The target is 30S ribosomal protein S15 from Mycoplasma.

Target sequence: MSTQSSVNCGDYVFQLQSVWKQIKKLQVHLKQNKKDYYGKLALAKLLSKRRKFLNYLKSKSFDDYQKVIREQSSKSKVVSS

Starting antibody Fv, numbered sequentially along each chain: VH: QVQLVQSGAEVKKPGASVKVSCKASGYSFTDSVIHWVRQAPGQGLEWMGYIYTGSGETKYHQNFKDRVTMTRDTSISTAYMELSRLRSDDTAVYYCARQDLSGDDFEGMSYWGQGTTVTVSS VL: DIVMSQSPSSLSASVGDRVTITCKSSQSLYYKPYKKNALAWYQQKPGKSPKLLIYWASTRASGVPDRFSGSGSGTDFTLTISSLQPEDFATYYCQQLLQDPTFGQGTKLEIK

This is the structural model for those sequences.
Amino acid sequence: MSTQSSVNCGDYVFQLQSVWKQIKKLQVHLKQNKKDYYGKLALAKLLSKRRKFLNYLKSKSFDDYQKVIREQSSKSKVVSS
Amino acid sequence: QVQLVQSGAEVKKPGASVKVSCKASGYSFTDSVIHWVRQAPGQGLEWMGYIYTGSGETKYHQNFKDRVTMTRDTSISTAYMELSRLRSDDTAVYYCARQDLSGDDFEGMSYWGQGTTVTVSS
Amino acid sequence: DIVMSQSPSSLSASVGDRVTITCKSSQSLYYKPYKKNALAWYQQKPGKSPKLLIYWASTRASGVPDRFSGSGSGTDFTLTISSLQPEDFATYYCQQLLQDPTFGQGTKLEIK
């Protein structure tokens, strides 16, 4: 088990939590508004942002990465878009 | 400088398939939507569908859903559109067009490829 | 699909003229979350790819001359060229982006 420092990882964990809340809110909206093209674009943008932050976090602190993935996966109810 | 460079002109017989490529440069490929739009000779613009380059998820117009496949290869920043069971009225110029996801205001289709002429004749 | 109807289908005008092209949608294009209308205008010159002129009904895209302006709301929109230049002969298309994109049929502008 790594005892590696998580330098600057608090900022990324916070941003990932913020992005996740936005994703969940938008997914609820799009379930009710399936033709909302700009809503779909906004969701795609947030998912891309989450992917980039996760990749960076994985390279800097695998422990923090795993904690975020575990927390967000257990609460995930993915809405098809 | 954002660029979309498409593959060259194609001549096909009815019943064949065509696959057009659209290579992107000058931006993060996975931060966009690539639309495919065609234009028959002397006609207007017809939207065919789009692909989210990050996820690979697609949406096709009803008129093409049974014959079109849109894919992408992120390792070479290239989107593809394949149209099967070609007929003479598929003769058109096929464009790829980018809609940027990295900005906040979601402009329209702000960058277009040069177009690929597909001619379908017996 | 949201149907986009343009008027006129073609027109001729002289350099210096003020030109208006209209676009009507089969339903309102007002996008409530942004409080804007999801309509774009494109210019296409012979043998060339389309070029974005206007988005969100009235926002001019980067590098587009000030003589081009967009207006309207709901179902009725206009593109105006305030002082026509020789390089403005082209076909103009409106496009809705409220839902899966659709284009108007085009308006061909010829310079006398």
């Amino acid at each position: 088990m790594s005892t590696q420092s998580s330098v600057n990882c608090g900022d990324y964990v916070f941003q990932l939590q913020s992005v996740w809340k936005q994703i969940k809110k938008l997914q609820v909206h799009l379930k009710q508004n399936k033709k909302d093209y700009y809503g779909k674009l906004a969701l795609a943008k947030l998912l891309s942002k989450r992917r980039k932050f996760l990749n960076y976090l994985k390279s800097k602190s695998f422990d923090d990465y795993q904690k975020v993935i575990r927390e967000q996966s257990s609460k995930s109810k993915v809405v098809s878009s | 400088q954002v660029q979309l460079v498409q593959s060259g002109a194609e001549v096909k017989k009815p019943g064949a398939s065509v696959k057009v490529s659209c290579k992107a440069s000058g931006y993060s490929f996975t931060d966009s939507v690539i639309h495919w739009v065609r234009q028959a000779p002397g006609q207007g613009l017809e939207w065919m569908g789009y692909i989210y380059t990050g996820s690979g998820e697609t949406k096709y117009h009803q008129n093409f859903k049974d014959r079109v496949t849109m894919t992408r290869d992120t390792s070479i920043s290239t989107a593809y559109m394949e149209l099967s069971r070609l007929r003479s009225d598929d003769t058109a110029v096929y464009y790829c067009a980018r809609q940027d996801l990295s900005g906040d205001d979601f402009e329209g289709m702000s960058y277009w490829g040069q177009g690929t002429t597909v001619t379908v004749s017996s | 699909d949201i149907v986009m109807s343009q008027s006129p289908s073609s027109l001729s005008a002289s350099v210096g003229d003020r030109v208006t092209i209209t676009c009507k949608s089969s339903q309102s294009l007002y996008y409530k979350p942004y409080k804007k209308n999801a309509l774009a205008w494109y210019q296409q010159k012979p043998g060339k790819s389309p070029k974005l002129l206007i988005y969100w009904a009235s926002t001019r895209a980067s590098g587009v001359p000030d003589r081009f302006s967009g207006s309207g709301s709901g179902t009725d929109f206009t593109l105006t060229i305030s002082s026509l230049q020789p390089e403005d002969f082209a076909t103009y298309y409106c496009q809705q982006l409220l839902q899966d994109p659709t284009f108007g049929q085009g308006t061909k502008l010829e310079i006398k």

All structures and binding outcomes here are computed predictions, and none is an experimental measurement.

## Mutant 1: heavy-chain L101V

For heavy-chain L101V, predicted binding is steady. In CDR-H3, leucine rests against target L41 and A44, whereas the shorter valine only grazes L41 and K45. Heavy-chain S102 gains a backbone hydrogen bond to target K45, which may offset the lost packing. The starting design remains the current lead.

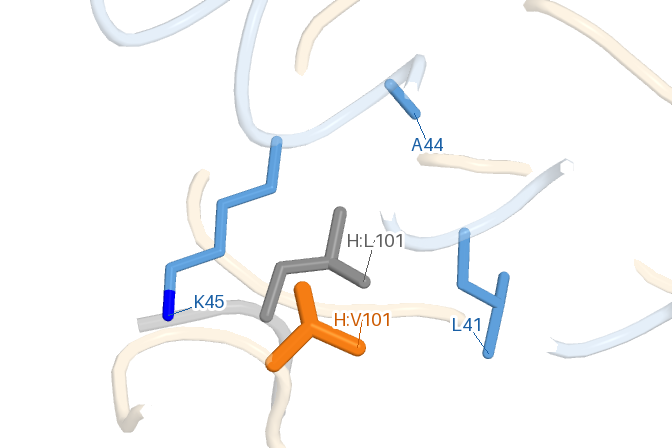
Heavy-chain L101V, with the old side chain in gray, the new one in orange and target L41, A44 and K45 in blue. Here and below, any dashes link polar atoms that lie close in one sampled model; a bond that most other predictions lack is treated as absent in the text.

## Mutant 2: light-chain L97A

The light-chain L97A mutant is expected to bind about as well as the current lead. Alanine at this CDR-L3 position still contacts target Y37 and Y38, suggesting that leucine's bulk is dispensable. Target K40 gains a salt bridge with light-chain D100 and, through its backbone, a hydrogen bond with heavy-chain Y52. The mutation is not kept.

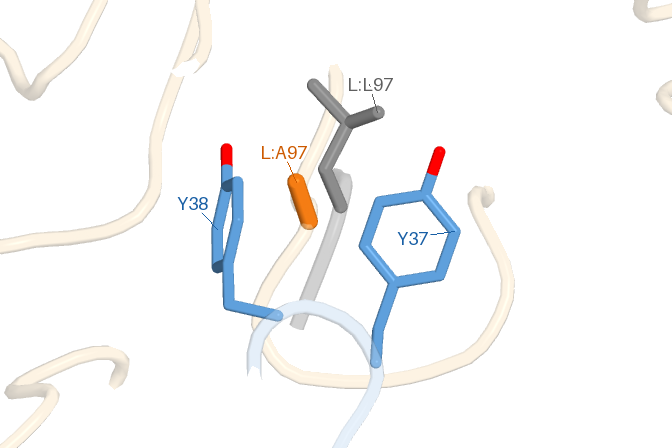
Light-chain L97A beside target Y37 and Y38.

## Mutant 3: heavy-chain Y52W + light-chain Y31K

Heavy-chain Y52W + light-chain Y31K alters CDR-H2 and CDR-L1, and the predicted grip loosens greatly. Originally, heavy-chain Y52 lies against target A44, while light-chain Y31 contacts target D36 and Y38 and hydrogen-bonds to D36 and the G39 backbone. The mutant cannot be placed reliably, so neither mutation can be singled out. Both are dropped.

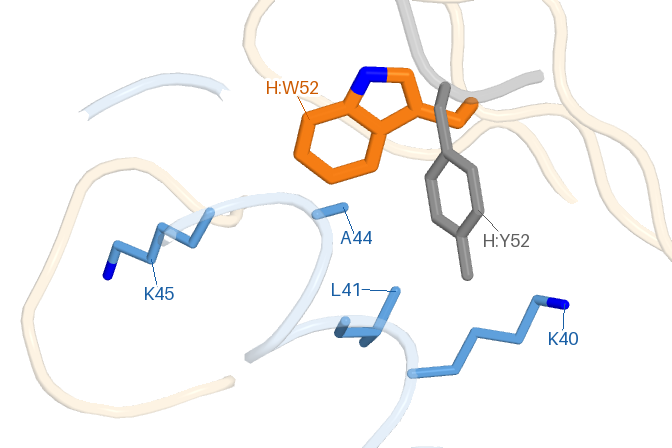
Heavy-chain Y52W with target K40, L41, A44 and K45.

## Mutant 4: heavy-chain D31E + L101D

For heavy-chain D31E + L101D, computed binding is far lower, and the pair is discarded. In the current lead, D31 of CDR-H1 hydrogen-bonds to target S48 and pairs with K52, while heavy-chain L101 covers target L41 and A44. A carboxylate on that nonpolar patch could be costly, but the mutant's contacts are uncertain and the longer glutamate may also contribute.

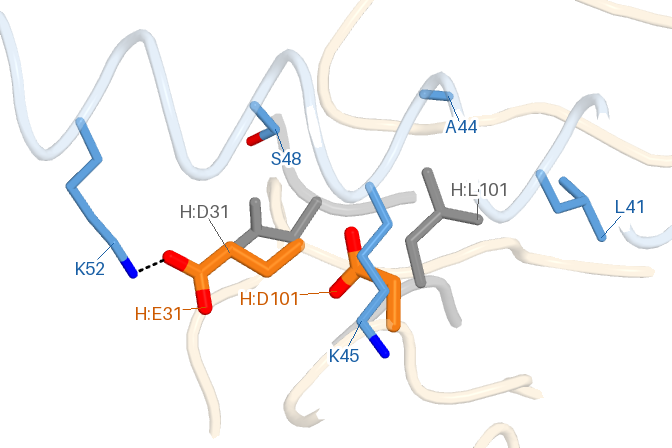
Heavy-chain D31E + L101D with target L41, A44, K45, S48 and K52.

## Mutant 5: heavy-chain F106L + light-chain L97Y

The heavy-chain F106L + light-chain L97Y mutant is predicted to bind worse and is set aside. F106 of CDR-H3 spans target Y38, L41, A42 and K45, and light-chain L97 meets target Y37 and Y38. Shrinking one side chain and enlarging the other may disturb the fit around Y38, although no dependable model shows this.

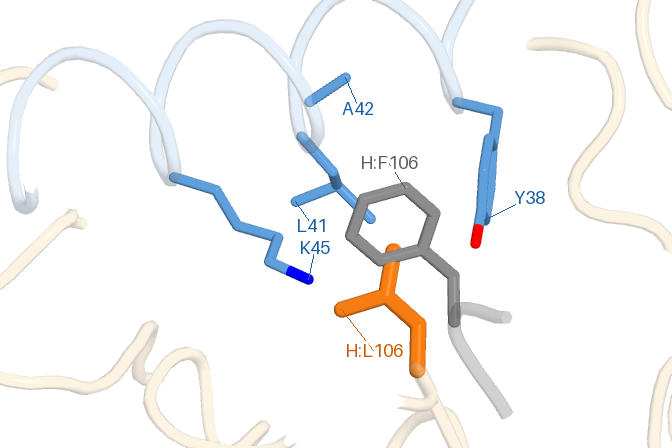
Heavy-chain F106L with target Y38, L41, A42 and K45.

## Mutant 6: heavy-chain G54D

Heavy-chain G54D adds a side chain in CDR-H2, and the modelled grip tightens. Glycine scarcely reaches target R51, whereas aspartate forms a salt bridge with it and both touches and hydrogen-bonds to target S48. An acid appears well suited to this basic stretch of helix. The mutant becomes the current lead.

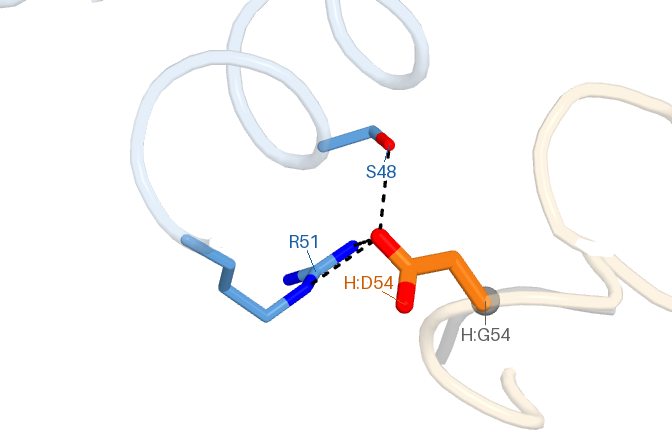
Heavy-chain G54D beside target S48 and R51.

## Mutant 7: heavy-chain Y50L + Y52R

For heavy-chain Y50L + Y52R, predicted binding is much lower. These CDR-H2 tyrosines contact target Y37 and A44, respectively, and the mutant has no well-defined binding mode. Lost aromatic packing and added positive charge near a basic surface are both plausible causes. Neither mutation is retained.

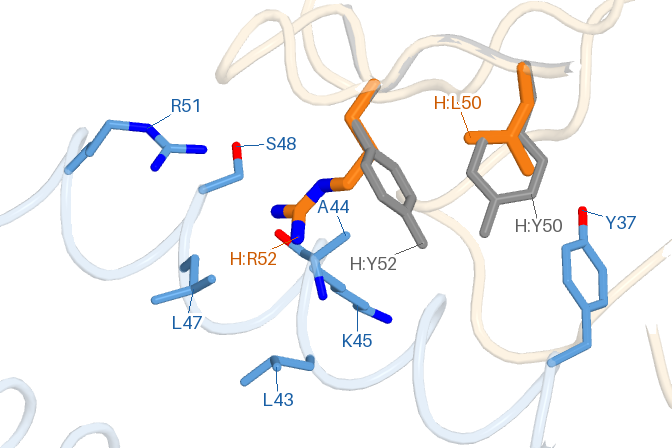
Heavy-chain Y50L + Y52R laid onto the earlier design's pose, with target Y37, L43, A44, K45, L47, S48 and R51.

## Mutant 8: heavy-chain G103S + light-chain L97Q

The heavy-chain G103S + light-chain L97Q mutant is expected to bind better. The CDR-H3 serine keeps glycine's backbone hydrogen bond to target K45, and glutamine keeps leucine's packing against target Y37 and Y38. Heavy-chain Y52 replaces heavy-chain Q99 against target L41, while light-chain A38 loses target Y38. These shifts do not clearly explain the gain. Both mutations enter the current lead.

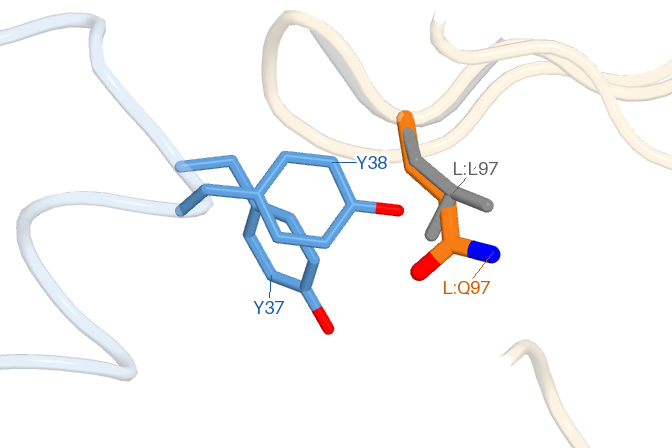
Light-chain L97Q beside target Y37 and Y38.

## Mutant 9: heavy-chain I34M

Heavy-chain I34M changes CDR-H1, and the predicted grip stays about as it was. Neither isoleucine nor methionine makes a lasting contact with the target, consistent with a neutral exchange. The current lead stands.

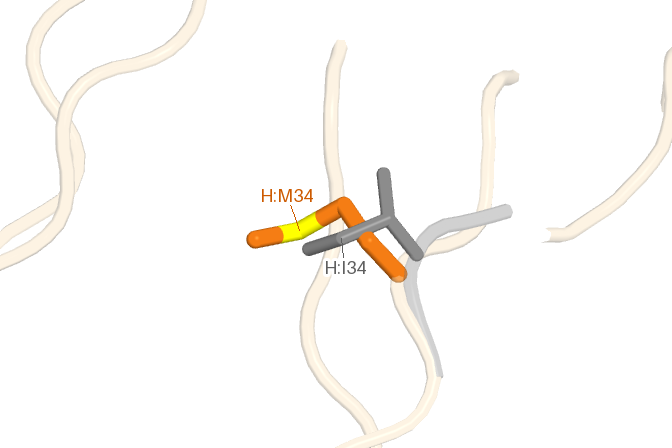
Heavy-chain I34M, with no target residue close enough to be drawn.

## Mutant 10: light-chain Q97Y

For light-chain Q97Y, computed binding is far lower. Glutamine contacts target Y37 and Y38, but tyrosine retains only Y37. Light-chain Y34 and P101 gain contacts with these target rings, yet heavy-chain Q99 and L101 lose packing against target Y37 and L41, respectively, and heavy-chain S102 loses its backbone bond to target K45. The bulky ring probably displaces the target from CDR-H3. Glutamine stays.

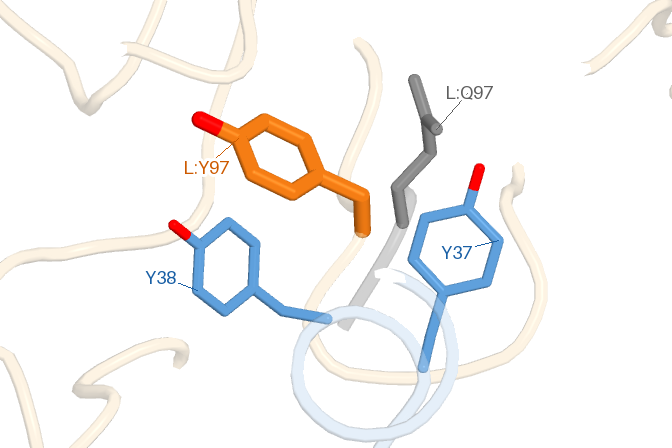
Light-chain Q97Y beside target Y37 and Y38.

## Mutant 11: heavy-chain S102E

The heavy-chain S102E mutant is predicted to bind about equally well and is not adopted. Glutamate preserves the CDR-H3 backbone bond to target K45 and adds a salt bridge with K52, while target S48 switches its hydrogen bond from heavy-chain D54 to D31. The new charge pair may only repay the cost of shedding water.

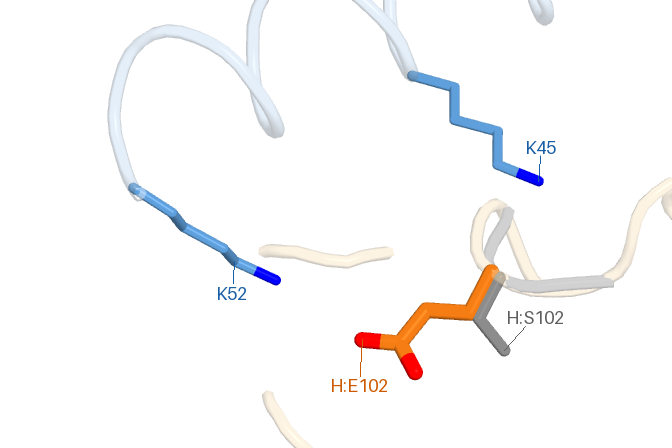
Heavy-chain S102E with target K45 and K52.

## Mutant 12: heavy-chain H35M

Heavy-chain H35M alters CDR-H1, leaving the modelled grip essentially unchanged. Histidine packs against and hydrogen-bonds to target Y37, which methionine merely brushes. Heavy-chain Q99 also loses Y37 but gains target L41. New hydrogen bonds, from heavy-chain Y50 to target K40 and from the heavy-chain L101 backbone to target K45, may compensate. Histidine is retained.

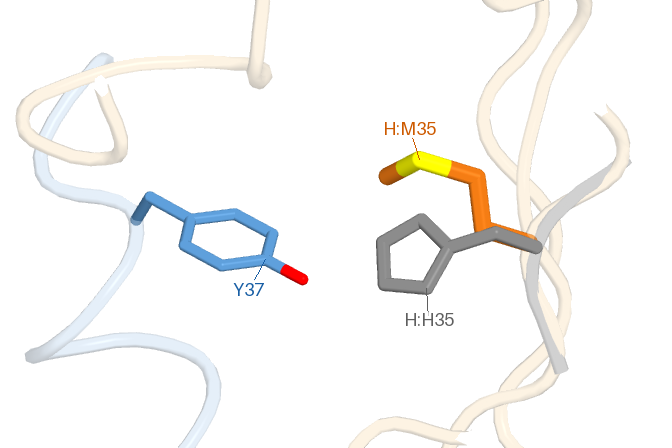
Heavy-chain H35M beside target Y37.

## Mutant 13: light-chain Q97D

For light-chain Q97D, predicted binding is lower. Aspartate keeps contact with target Y37 and Y38 and adds a hydrogen bond to Y38, but heavy-chain H35 loses its packing against Y37. Burying a charge among aromatic rings may outweigh the new bond and the contacts gained elsewhere. The mutation is dropped.

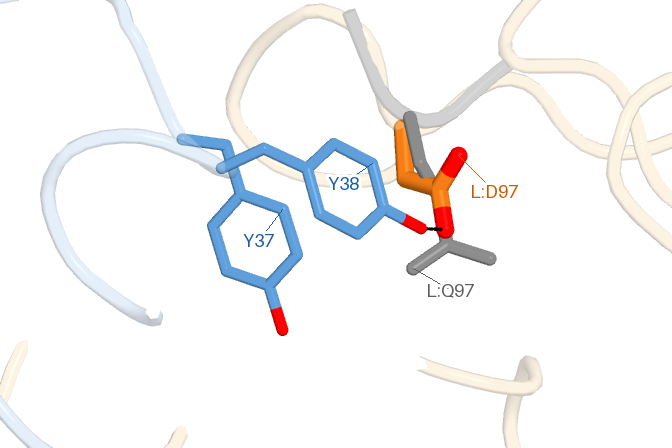
Light-chain Q97D beside target Y37 and Y38.

## Mutant 14: heavy-chain Q99W

The heavy-chain Q99W mutant is expected to bind far worse. Tryptophan in CDR-H3 touches target Y37, Y38 and L41 but gives up glutamine's hydrogen bond to Y37. Light-chain Q97 also loses target Y37, and heavy-chain D54 its bond to target S48. Despite some new contacts, the large ring seems to distort the wider fit, and it is not kept.

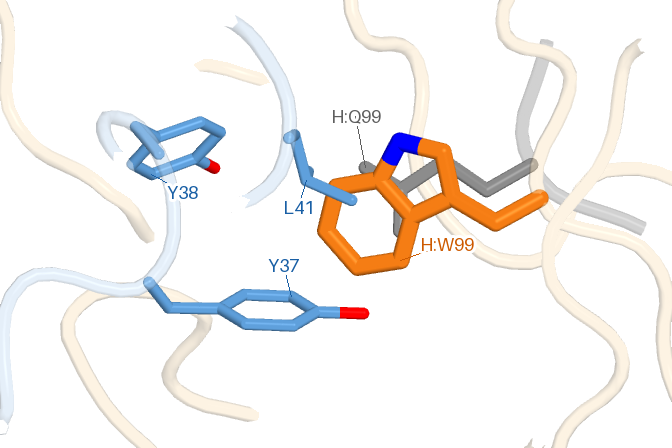
Heavy-chain Q99W with target Y37, Y38 and L41.

## Mutant 15: heavy-chain D54K + S102H

The binder is altered by heavy-chain D54K + S102H, and its predicted grip loosens sharply. Lysine forfeits aspartate's hydrogen bond to target S48 and salt bridge with R51, while heavy-chain positions 102 and 103 both lose backbone bonds to target K45. Charge repulsion is a likely factor, although histidine's effect cannot be separated from it. The pair is discarded.

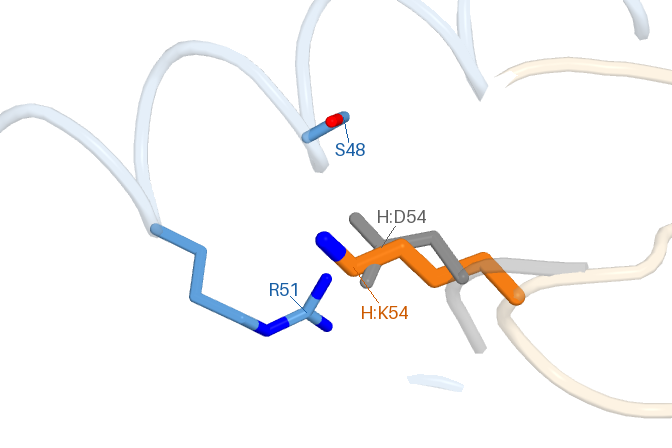
Heavy-chain D54K beside target S48 and R51.

## Mutant 16: heavy-chain Y52V + T53A

For heavy-chain Y52V + T53A in CDR-H2, computed binding is higher. Valine keeps tyrosine's contact with target A44 but not L41, and position 53 has no persistent contact before or after. New packing joins heavy-chain D54 to target S48, heavy-chain L101 to target A44, and light-chain P101 to target Y37. The smaller pair may let the target helix settle closer. Both mutations join the current lead.

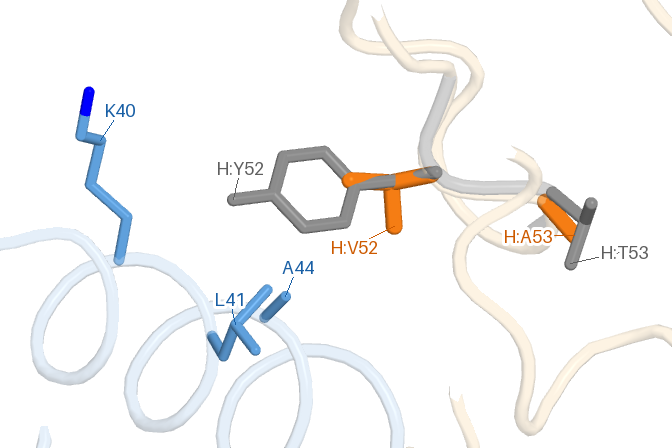
Heavy-chain Y52V + T53A with target K40, L41 and A44.

## Mutant 17: light-chain Q97L

The light-chain Q97L mutant is predicted to bind about equally well. The restored leucine contacts target Y37 and Y38 without the hydrogen bond that glutamine now makes to Y38, and the heavy-chain E107 backbone bonds to that tyrosine instead. Glutamine therefore seems nonessential in this background, although it stays in the current lead.

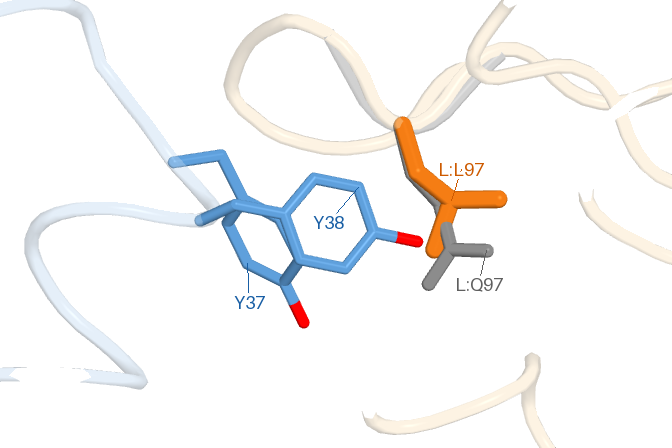
Light-chain Q97L beside target Y37 and Y38.

## Mutant 18: heavy-chain Q99Y

Heavy-chain Q99Y places a ring in CDR-H3, and the modelled grip loosens. Tyrosine preserves packing against target Y37 and L41 but loses the hydrogen bond to Y37. Heavy-chain F106 also loses target K45, and light-chain D100 its salt bridge with target K40. As with tryptophan, excess bulk is a plausible cause. The mutation is not adopted.

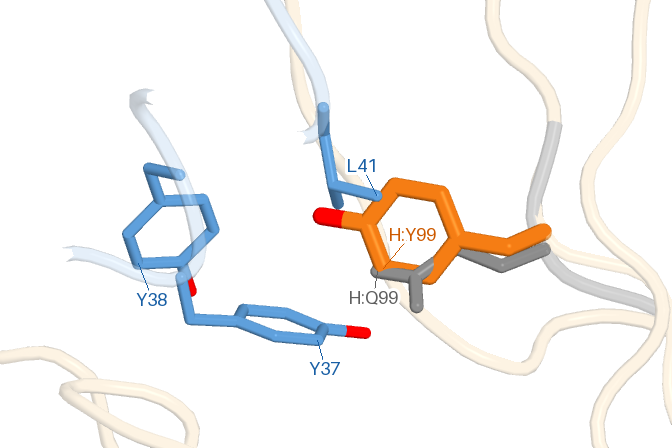
Heavy-chain Q99Y with target Y37, Y38 and L41.

## Final design

The best design carries heavy-chain Y52V + T53A + G54D + G103S and light-chain L97Q. It is predicted to bind far better than the starting design, and its interface is modelled with confidence.

Final sequence: VH: QVQLVQSGAEVKKPGASVKVSCKASGYSFTDSVIHWVRQAPGQGLEWMGYIVADSGETKYHQNFKDRVTMTRDTSISTAYMELSRLRSDDTAVYYCARQDLSSDDFEGMSYWGQGTTVTVSS VL: DIVMSQSPSSLSASVGDRVTITCKSSQSLYYKPYKKNALAWYQQKPGKSPKLLIYWASTRASGVPDRFSGSGSGTDFTLTISSLQPEDFATYYCQQQLQDPTFGQGTKLEIK

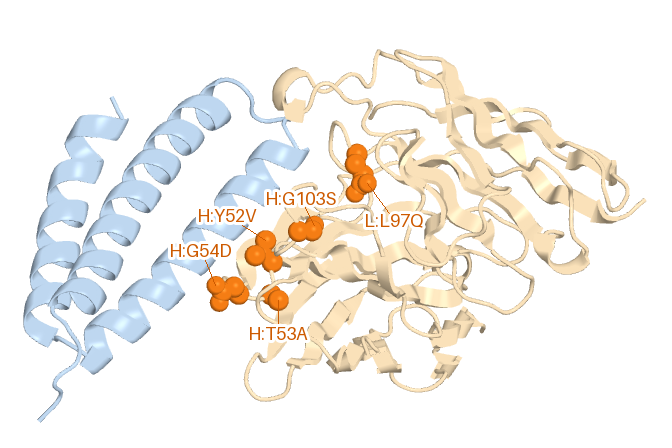
The whole final complex, with the target in pale blue, the binder in pale orange and side chains that differ from the start as orange spheres.

## What the target wants from a binder

The predictions favor a close but uncrowded enclosure of target Y37 and Y38. Heavy-chain H35, Y50 and Q99 and light-chain P101 surround Y37, which also bonds to the light-chain L98 backbone, while light-chain Y31 and W56 meet Y38. Light-chain position 97 touches both rings and accepts neutral alanine, leucine or glutamine. At heavy-chain position 99, glutamine is preferred to aromatics, perhaps for its slimness, since H35M removes its hydrogen bond without predicted penalty.

Along the helix, target L41, A42 and A44 suit nonpolar cover from heavy-chain V52, L101 and F106. Basic target K45, R51 and K52 suit acidic partners, supplied by heavy-chain D104, D54 and D31, with further backbone bonds from CDR-H3 to K45. Heavy-chain G54D is the only mutation that improves predicted binding when tested alone, and another acid at heavy-chain position 102 brings no clear gain.

The predictions disfavor large rings at heavy-chain position 99 and tyrosine or aspartate at light-chain position 97. Double mutants argue, less certainly, against positive charge at heavy-chain positions 52 and 54, an acid at heavy-chain position 101, and removing the rings of heavy-chain Y50, heavy-chain F106 or light-chain Y31.